Client: Which surface of the target does this nanobody cover?

Consultant: Mostly β-strands and their adjoining loops, on a phosphotransferase from Acetobacteraceae. All structures and binding effects here are computed, so experiments might show something different.

Client: This is the target sequence: MLTRDDILRHIPHQGASCLLDAATRWDETSLEATTRLHNVPANPYRVADHLPPITGIEMAMQAAALHGALTAHETRQGWLTSVRDVLIHCDRLDNPAWDSLTIIVTRKHQAHSGMIYDFTLTAPSAGLLLGGTGTVMLPTDKPS

And this is the starting nanobody: EVQLLESGGGEVQPGGSLRLSCAASGFTVSDHYMSWYRQAPGKQREWVSTISMGGTIAYAESVKGRFTISRDNAKNTLYLQMSSLRAEDTAVYYCAKPRLKRGTIVQNMKLYWGQGTLVTVKP

Modelled complex:
């Protein structure tokens, strides 16, 4: 289990921009993380006083970056170039009925220039709030 | 027409096992997020498990380590293997599919539900 302090040492997101509280499980292909930061009023991703569901993609990308750091010692900063098969099953992520949210990412593809991750965001009793597949580009010695 | 038909429910002793099936027609199971929900008498329907199009699986905390969701694409069928069953697992179990099509971004959609299959764990 990794704490928030452990996560902050592995990913470039610092302070309030880190949206993960813990990583509870991981292996070569997947990582499970949790957060209670969806209910924090000072969360910098809030828009018009609520946390938009699309912020769940950022939670997933932070979990993917952590997974890459833990399993492949990946230190390069990547960027999300596309998402596909996105399902959003909620109007907002901040909800006091949901004490914590669970993020699961699964690496589907890894190459020198990038990675593909499948992701889910779930809440207790409510189930799937957000899912999708994201493509992350990584910088190379020669940009492609 | 989308149809979801659950089966495999029944009576079981505590600690026992059952395998639920959800036969799907009118769509391809692997093209959608597929979920199991359950509803105990007098309670709200609650989420049990989801499998994503890419194969990522999530479980409700109450069933982690005891239940396994899976799918068989050749049979177009979703499964829930249940083990170490408890009295609290007594419920009607439903499979569910969102309305979204593959490659679509959809927000706040309705779910299609099956008829349900009753699981009774004897006290």
């Amino acid at each position: 289990m990794l704490t928030r302090d452990d996560i902050l040492r592995h990913i470039p997101h610092q302070g309030a921009s880190c949206l993960l509280d813990a990583a509870t499980r991981w292996d070569e292909t997947s990582l499970e993380a949790t957060t209670r930061l969806h209910n924090v009023p000072a969360n910098p991703y809030r828009v018009a006083d609520h946390l938009p569901p699309i912020t769940g993609i950022e939670m997933a990308m932070q979990a993917a970056a952590l997974h890459g750091a833990l399993t492949a010692h990946e230190t390069r900063q990547g960027w999300l170039t596309s998402v596909r098969d996105v399902l959003i099953h909620c109007d907002r992520l901040d909800n006091p009925a949901w004490d914590s949210l669970t993020i699961i990412v699964t690496r589907k593809h890894q190459a020198h220039s990038g990675m593909i991750y499948d992701f889910t965001l779930t809440a207790p009793s409510a189930g799937l709030l957000l899912g999708g597949t994201g493509t992350v580009m990584l910088p190379t010695d020669k940009p492609s | 027409e989308v149809q979801l038909l659950e089966s495999g429910g029944g009576e079981v002793q505590p600690g026992g096992s059952l395998r639920l099936s959800c036969a799907a027609s009118g769509f391809t199971v692997s093209d959608h997020y597929m979920s199991w929900y359950r509803q105990a008498p007098g309670k709200q329907r609650e989420w049990v498990s989801t499998i994503s199009m890419g194969g990522t699986i999530a479980y409700a905390e109450s069933v982690k380590g005891r239940f396994t969701i899976s799918r068989d694409n050749a049979k177009n069928t979703l499964y829930l293997q249940m083990s170490s069953l408890r009295a609290e697992d007594t419920a009607v179990y439903y499979c569910a599919k969102p309305r979204l099509k593959r490659g679509t971004i959809v927000q706040n959609m309705k779910l299609y539900w099956g008829q349900g299959t009753l699981v009774t764990v004897k006290p």

Numbering is sequential along each chain, with no antibody scheme. The first round is Y33Q in the binder's CDR1. What happens?

Consultant: Y33 lies against target L87, L128 and G131 and hydrogen-bonds to the backbone of D85 and G132. The predicted effect is strongly negative, and no reliable binding pose emerges. Glutamine probably cannot replace a ring that both covers nonpolar surface and positions a hydroxyl. The start remains our reference, the best design so far, on which each round builds.

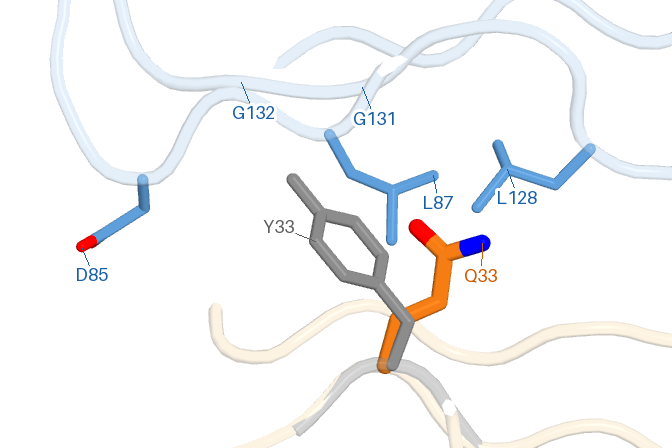
Y33Q, with the old side chain gray, the new one orange, and target D85, L87, L128, G131 and G132 blue. Dashes in these pictures mark polar contacts in a single prediction; the text goes by what most predictions agree on, which may be fewer bonds.

Client: What about R99D/L100S in CDR3?

Consultant: R99 has no lasting target contact, and L100 only grazes target L87. Predicted affinity is higher, so this becomes the reference. Their contacts stay much the same and do not explain the gain, and neither mutation can be credited alone.

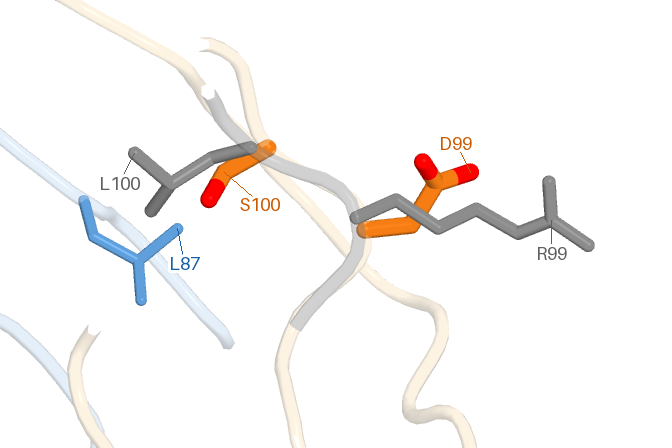
R99D/L100S beside target L87.

Client: And T50N/S52G in CDR2?

Consultant: T50 rests on target L128, and S52 hydrogen-bonds to target D118. The pair is far inferior by the score and cannot be placed with confidence. Losing threonine's methyl group, serine's hydroxyl or both may be responsible.

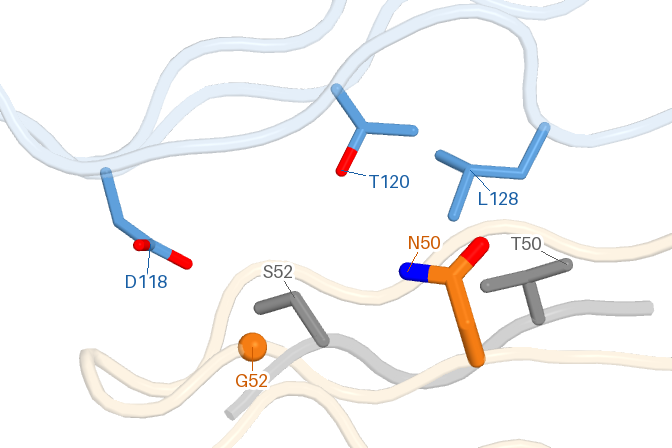
T50N/S52G with target D118, T120 and L128.

Client: How does G103L/T104Y fare in CDR3?

Consultant: In the reference, G103 has no steady partner and T104 brushes target V86. Predicted affinity is much lower. Yet L103 forms a backbone hydrogen bond with V86, and Y104 lies against target V86 and I88, so the contacts do not account for the loss.

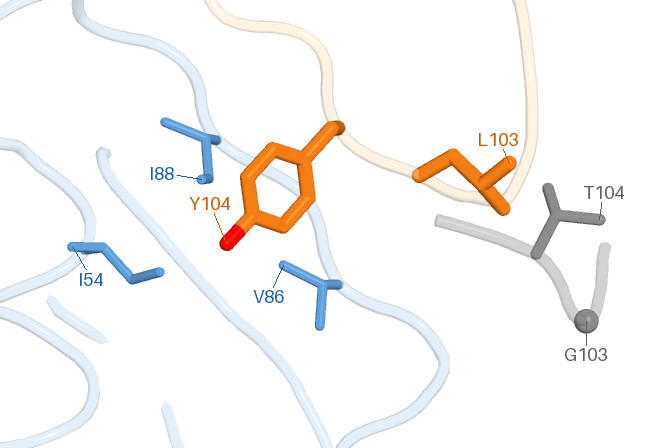
G103L/T104Y near target I54, V86 and I88.

Client: M53 in CDR2 leans on target D85. What does M53I do?

Consultant: Its predicted effect is positive, and it joins the reference. I53 still leans on D85, which gains a salt bridge with binder R102. The stiffer, branched side chain may help settle the neighbouring loops.

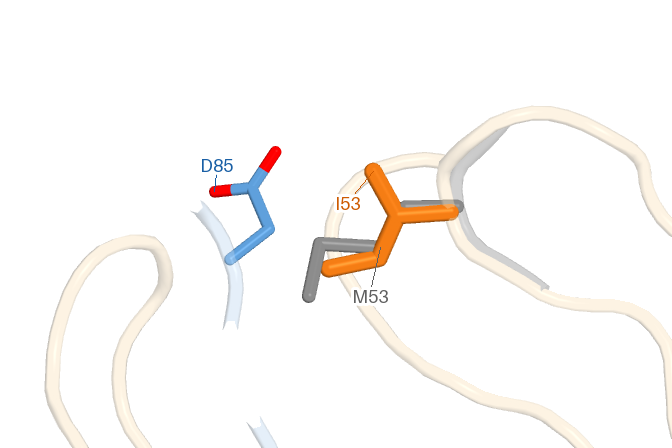
M53I against target D85.

Client: A58 in CDR2 lightly touches target I104, T120 and T122. What about A58T?

Consultant: It is inferior by the score. T58 sits more firmly against T122, but a branched side chain may be awkward in this space.

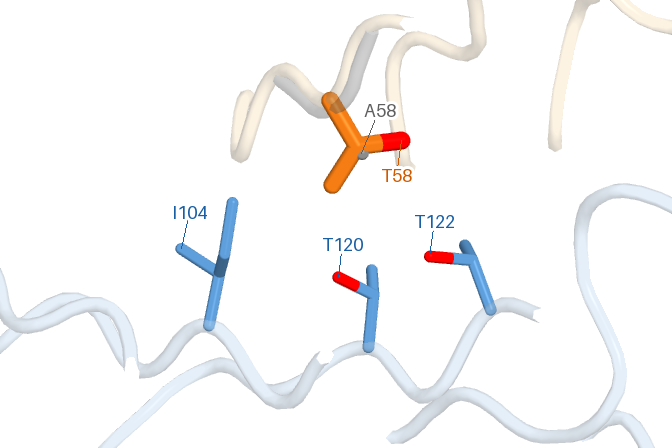
A58T facing target I104, T120 and T122.

Client: And A58I, replacing that same lightly touching alanine?

Consultant: Predicted affinity is much lower. I58 presses on all three target residues, while binder T56 loses its packing against target T120. Both substitutions suggest that bulk here crowds the interface, so alanine stays.

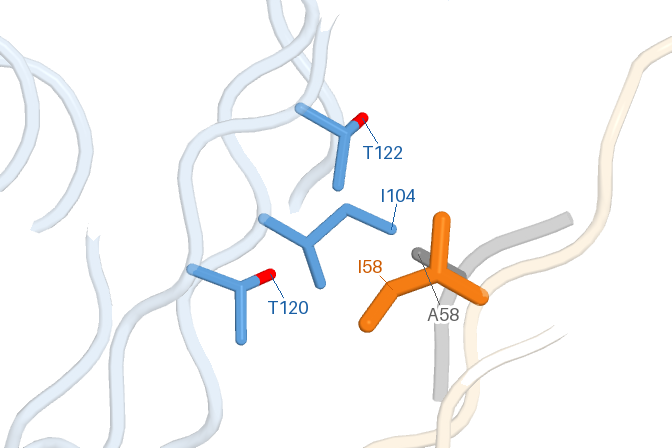
A58I facing target I104, T120 and T122.

Client: Next door, binder I57 just reaches target I104. What does I57R change?

Consultant: The predicted effect is about neutral, and the reference keeps isoleucine. Arginine makes the same marginal contact, suggesting that this side chain contributes little to the interface.

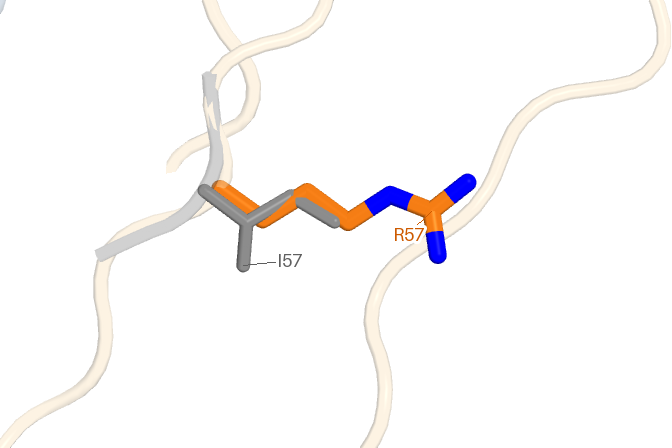
I57R, with no target residue close enough to be drawn.

Client: What about S52E/S100M, spanning CDR2 and CDR3?

Consultant: S52 hydrogen-bonds to target D118, and S100 skims target L87. This variant is far inferior by the score, with no dependable pose. Glutamate would replace a hydrogen-bond donor with a negative charge beside D118, a plausible cause, though S100M may contribute.

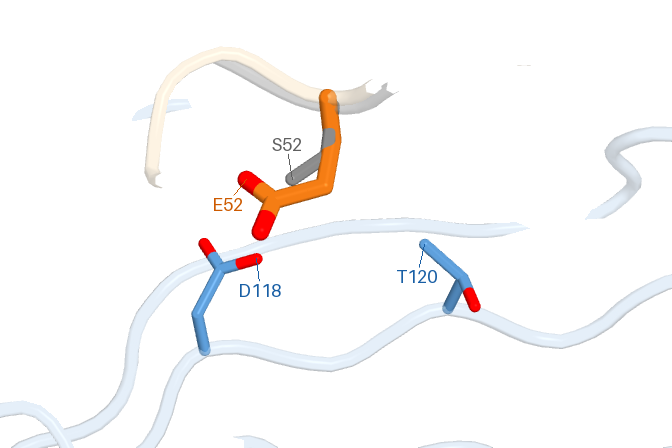
S52E near target D118 and T120.

Client: Binder I53 rests against target D85. How does I53D do?

Consultant: The predicted effect is strongly negative, and the binder's placement becomes uncertain. Aspartate probably gives up nonpolar packing and repels D85.

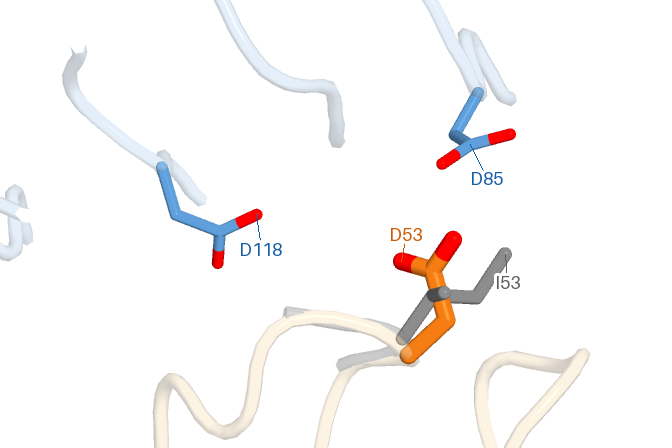
I53D near target D85 and D118.

Client: In CDR2, the backbone of G54 hydrogen-bonds to target K108. What follows from G54S?

Consultant: Much lower predicted affinity. Serine keeps that bond and adds one to target D118, but binder T56 loses its packing on target T120. Glycine may allow a turn shape that a side chain disturbs, at a cost the extra bond cannot repay.

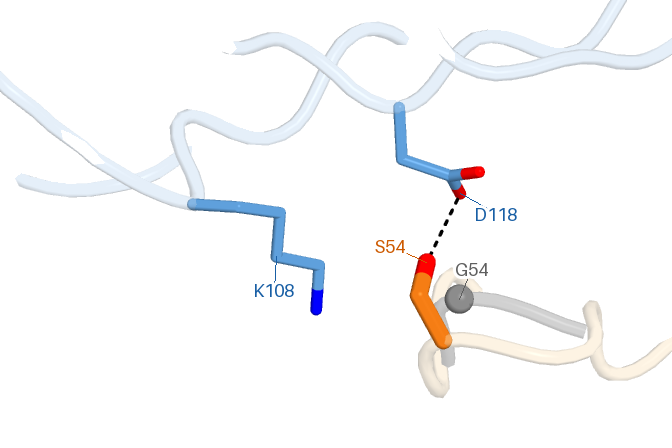
G54S with target K108 and D118.

Client: And I53Y/T56Y in the same loop?

Consultant: I53 contacts target D85, while T56 lies against target I104 and T120 and hydrogen-bonds to T106 and D118. By the score, the pair is far inferior, and it yields no trustworthy pose. The rings may be too large for this closely fitted loop, although their effects cannot be separated.

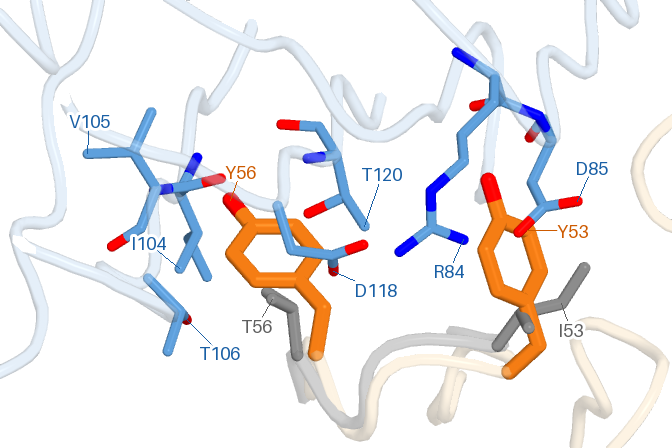
I53Y/T56Y among target residues including D85, I104, T106, D118 and T120.

Client: What happens with G55P/P98A?

Consultant: G55 in CDR2 grazes target D118, and P98 in CDR3 sits against target L87. The predicted effect is strongly negative, with no convincing placement. Proline could distort the CDR2 turn, and alanine offers L87 less surface. Either might matter.

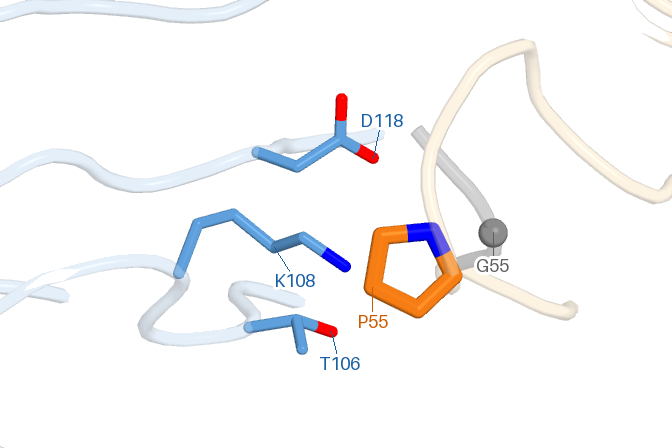
G55P near target T106, K108 and D118.

Client: How about Y33E/N108T?

Consultant: Binder Y33 covers target L87, L128 and G131 and bonds to nearby backbone, while N108 in CDR3 only brushes target I88 in this reference. Predicted affinity is far lower, and the pose is unresolved. Given Y33Q, losing the ring is the likelier cause, but N108T is not tested alone.

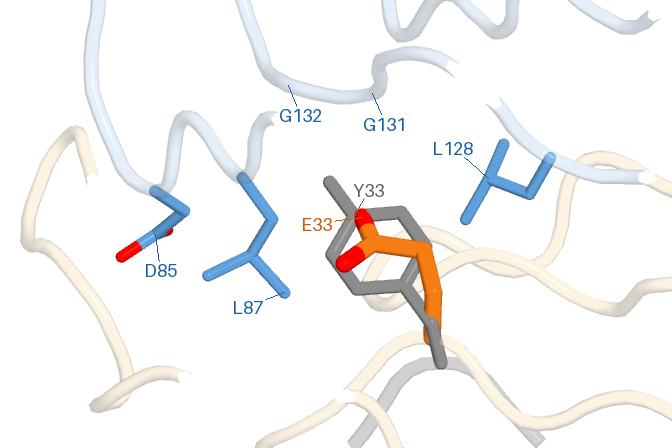
Y33E with target D85, L87, L128, G131 and G132.

Client: Binder P98 sits against target L87. What does P98Y do?

Consultant: It is far superior by the score and becomes the reference. Y98 keeps the L87 contact and also reaches target H89 and L128. Binder S100 now packs against L87 and T104 gains a backbone hydrogen bond with target D85, although R102 loses its salt bridge to D85. The ring probably fills space that proline leaves open.

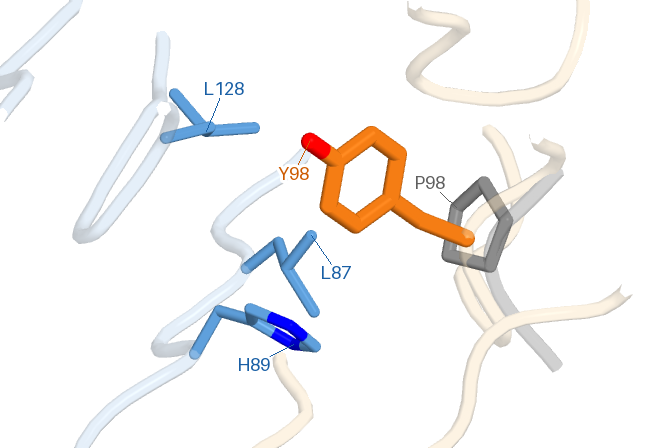
P98Y with target L87, H89 and L128.

Client: What about G54K/T56V in CDR2?

Consultant: G54 bonds through its backbone to target K108, and T56 touches target I104 and T120 while hydrogen-bonding to T106 and D118. The predicted effect is strongly negative. K54 keeps the backbone bond and lies against D118, V56 merely touches T106 and D118, and binder Y33 loses a hydrogen bond to the backbone of target G131. Valine has threonine's shape without its hydroxyl, which may matter alongside the loss of glycine.

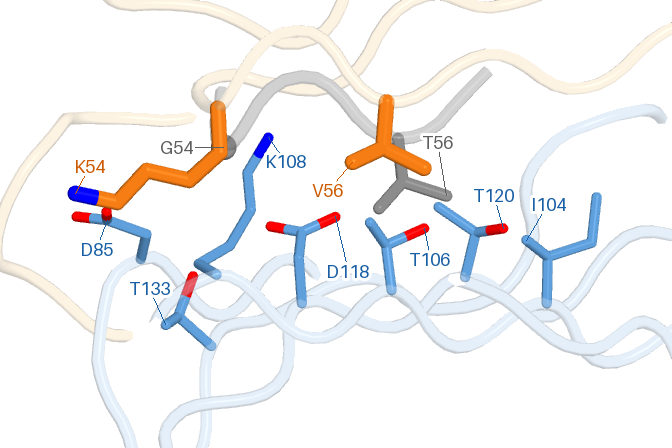
G54K/T56V among target residues including I104, T106, K108, D118 and T120.

Client: And G54Y/Q107F?

Consultant: G54 has that backbone bond to target K108, while Q107 in CDR3 rests on target I88 and hydrogen-bonds to the backbone of C90. Predicted affinity is much lower. Y54 keeps the K108 bond, adds one to target D85 and contacts D85, D118 and T133. F107 stays on I88 without the C90 bond, and binder Y33 again loses its G131 bond. Strain in the turn, the lost bonds or both may outweigh the added contact.

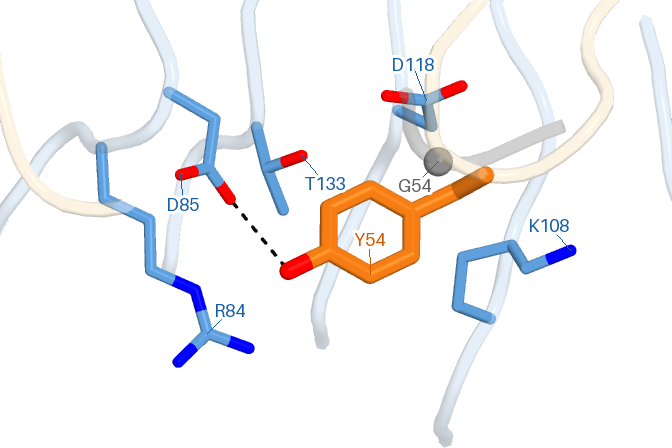
G54Y with target R84, D85, K108, D118 and T133.

Client: Which design ranks highest overall?

Consultant: The one carrying M53I/P98Y/R99D/L100S, whose predicted affinity is far higher than the start's.

Its sequence is: EVQLLESGGGEVQPGGSLRLSCAASGFTVSDHYMSWYRQAPGKQREWVSTISIGGTIAYAESVKGRFTISRDNAKNTLYLQMSSLRAEDTAVYYCAKYDSKRGTIVQNMKLYWGQGTLVTVKP

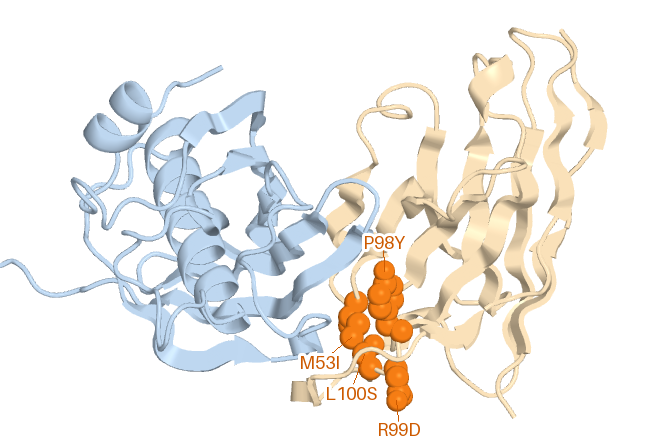
The final complex, with the target pale blue, the binder pale orange, and side chains that differ from the start as orange spheres.

Client: So what does this target want from a binder?

Consultant: The predictions favor tyrosines at binder positions 33 and 98, around the nonpolar patch of target L87 and L128, with Y33 also bonding to target backbone. In CDR2 they favor isoleucine at 53, glycine at 54 and alanine at 58. Small hydroxyl-bearing residues at 52 and 56 appear to suit target D118, though the evidence comes from paired mutations, as it does for binder T50, G55, D99 and S100.

The modelled interface also rests on backbone bonds from binder T104, V106 and N108 to the target stretch from D85 to H89. In the framework, W47 covers target T122 and S125 to G127, and K64 forms a salt bridge with target E32, although no round varies either.

The predictions argue against acidic side chains facing target D85 or D118, extra bulk at binder positions 54 and 58, and removing the ring at 33. Added contacts alone are a poor guide, since several variants gain them and still rank lower.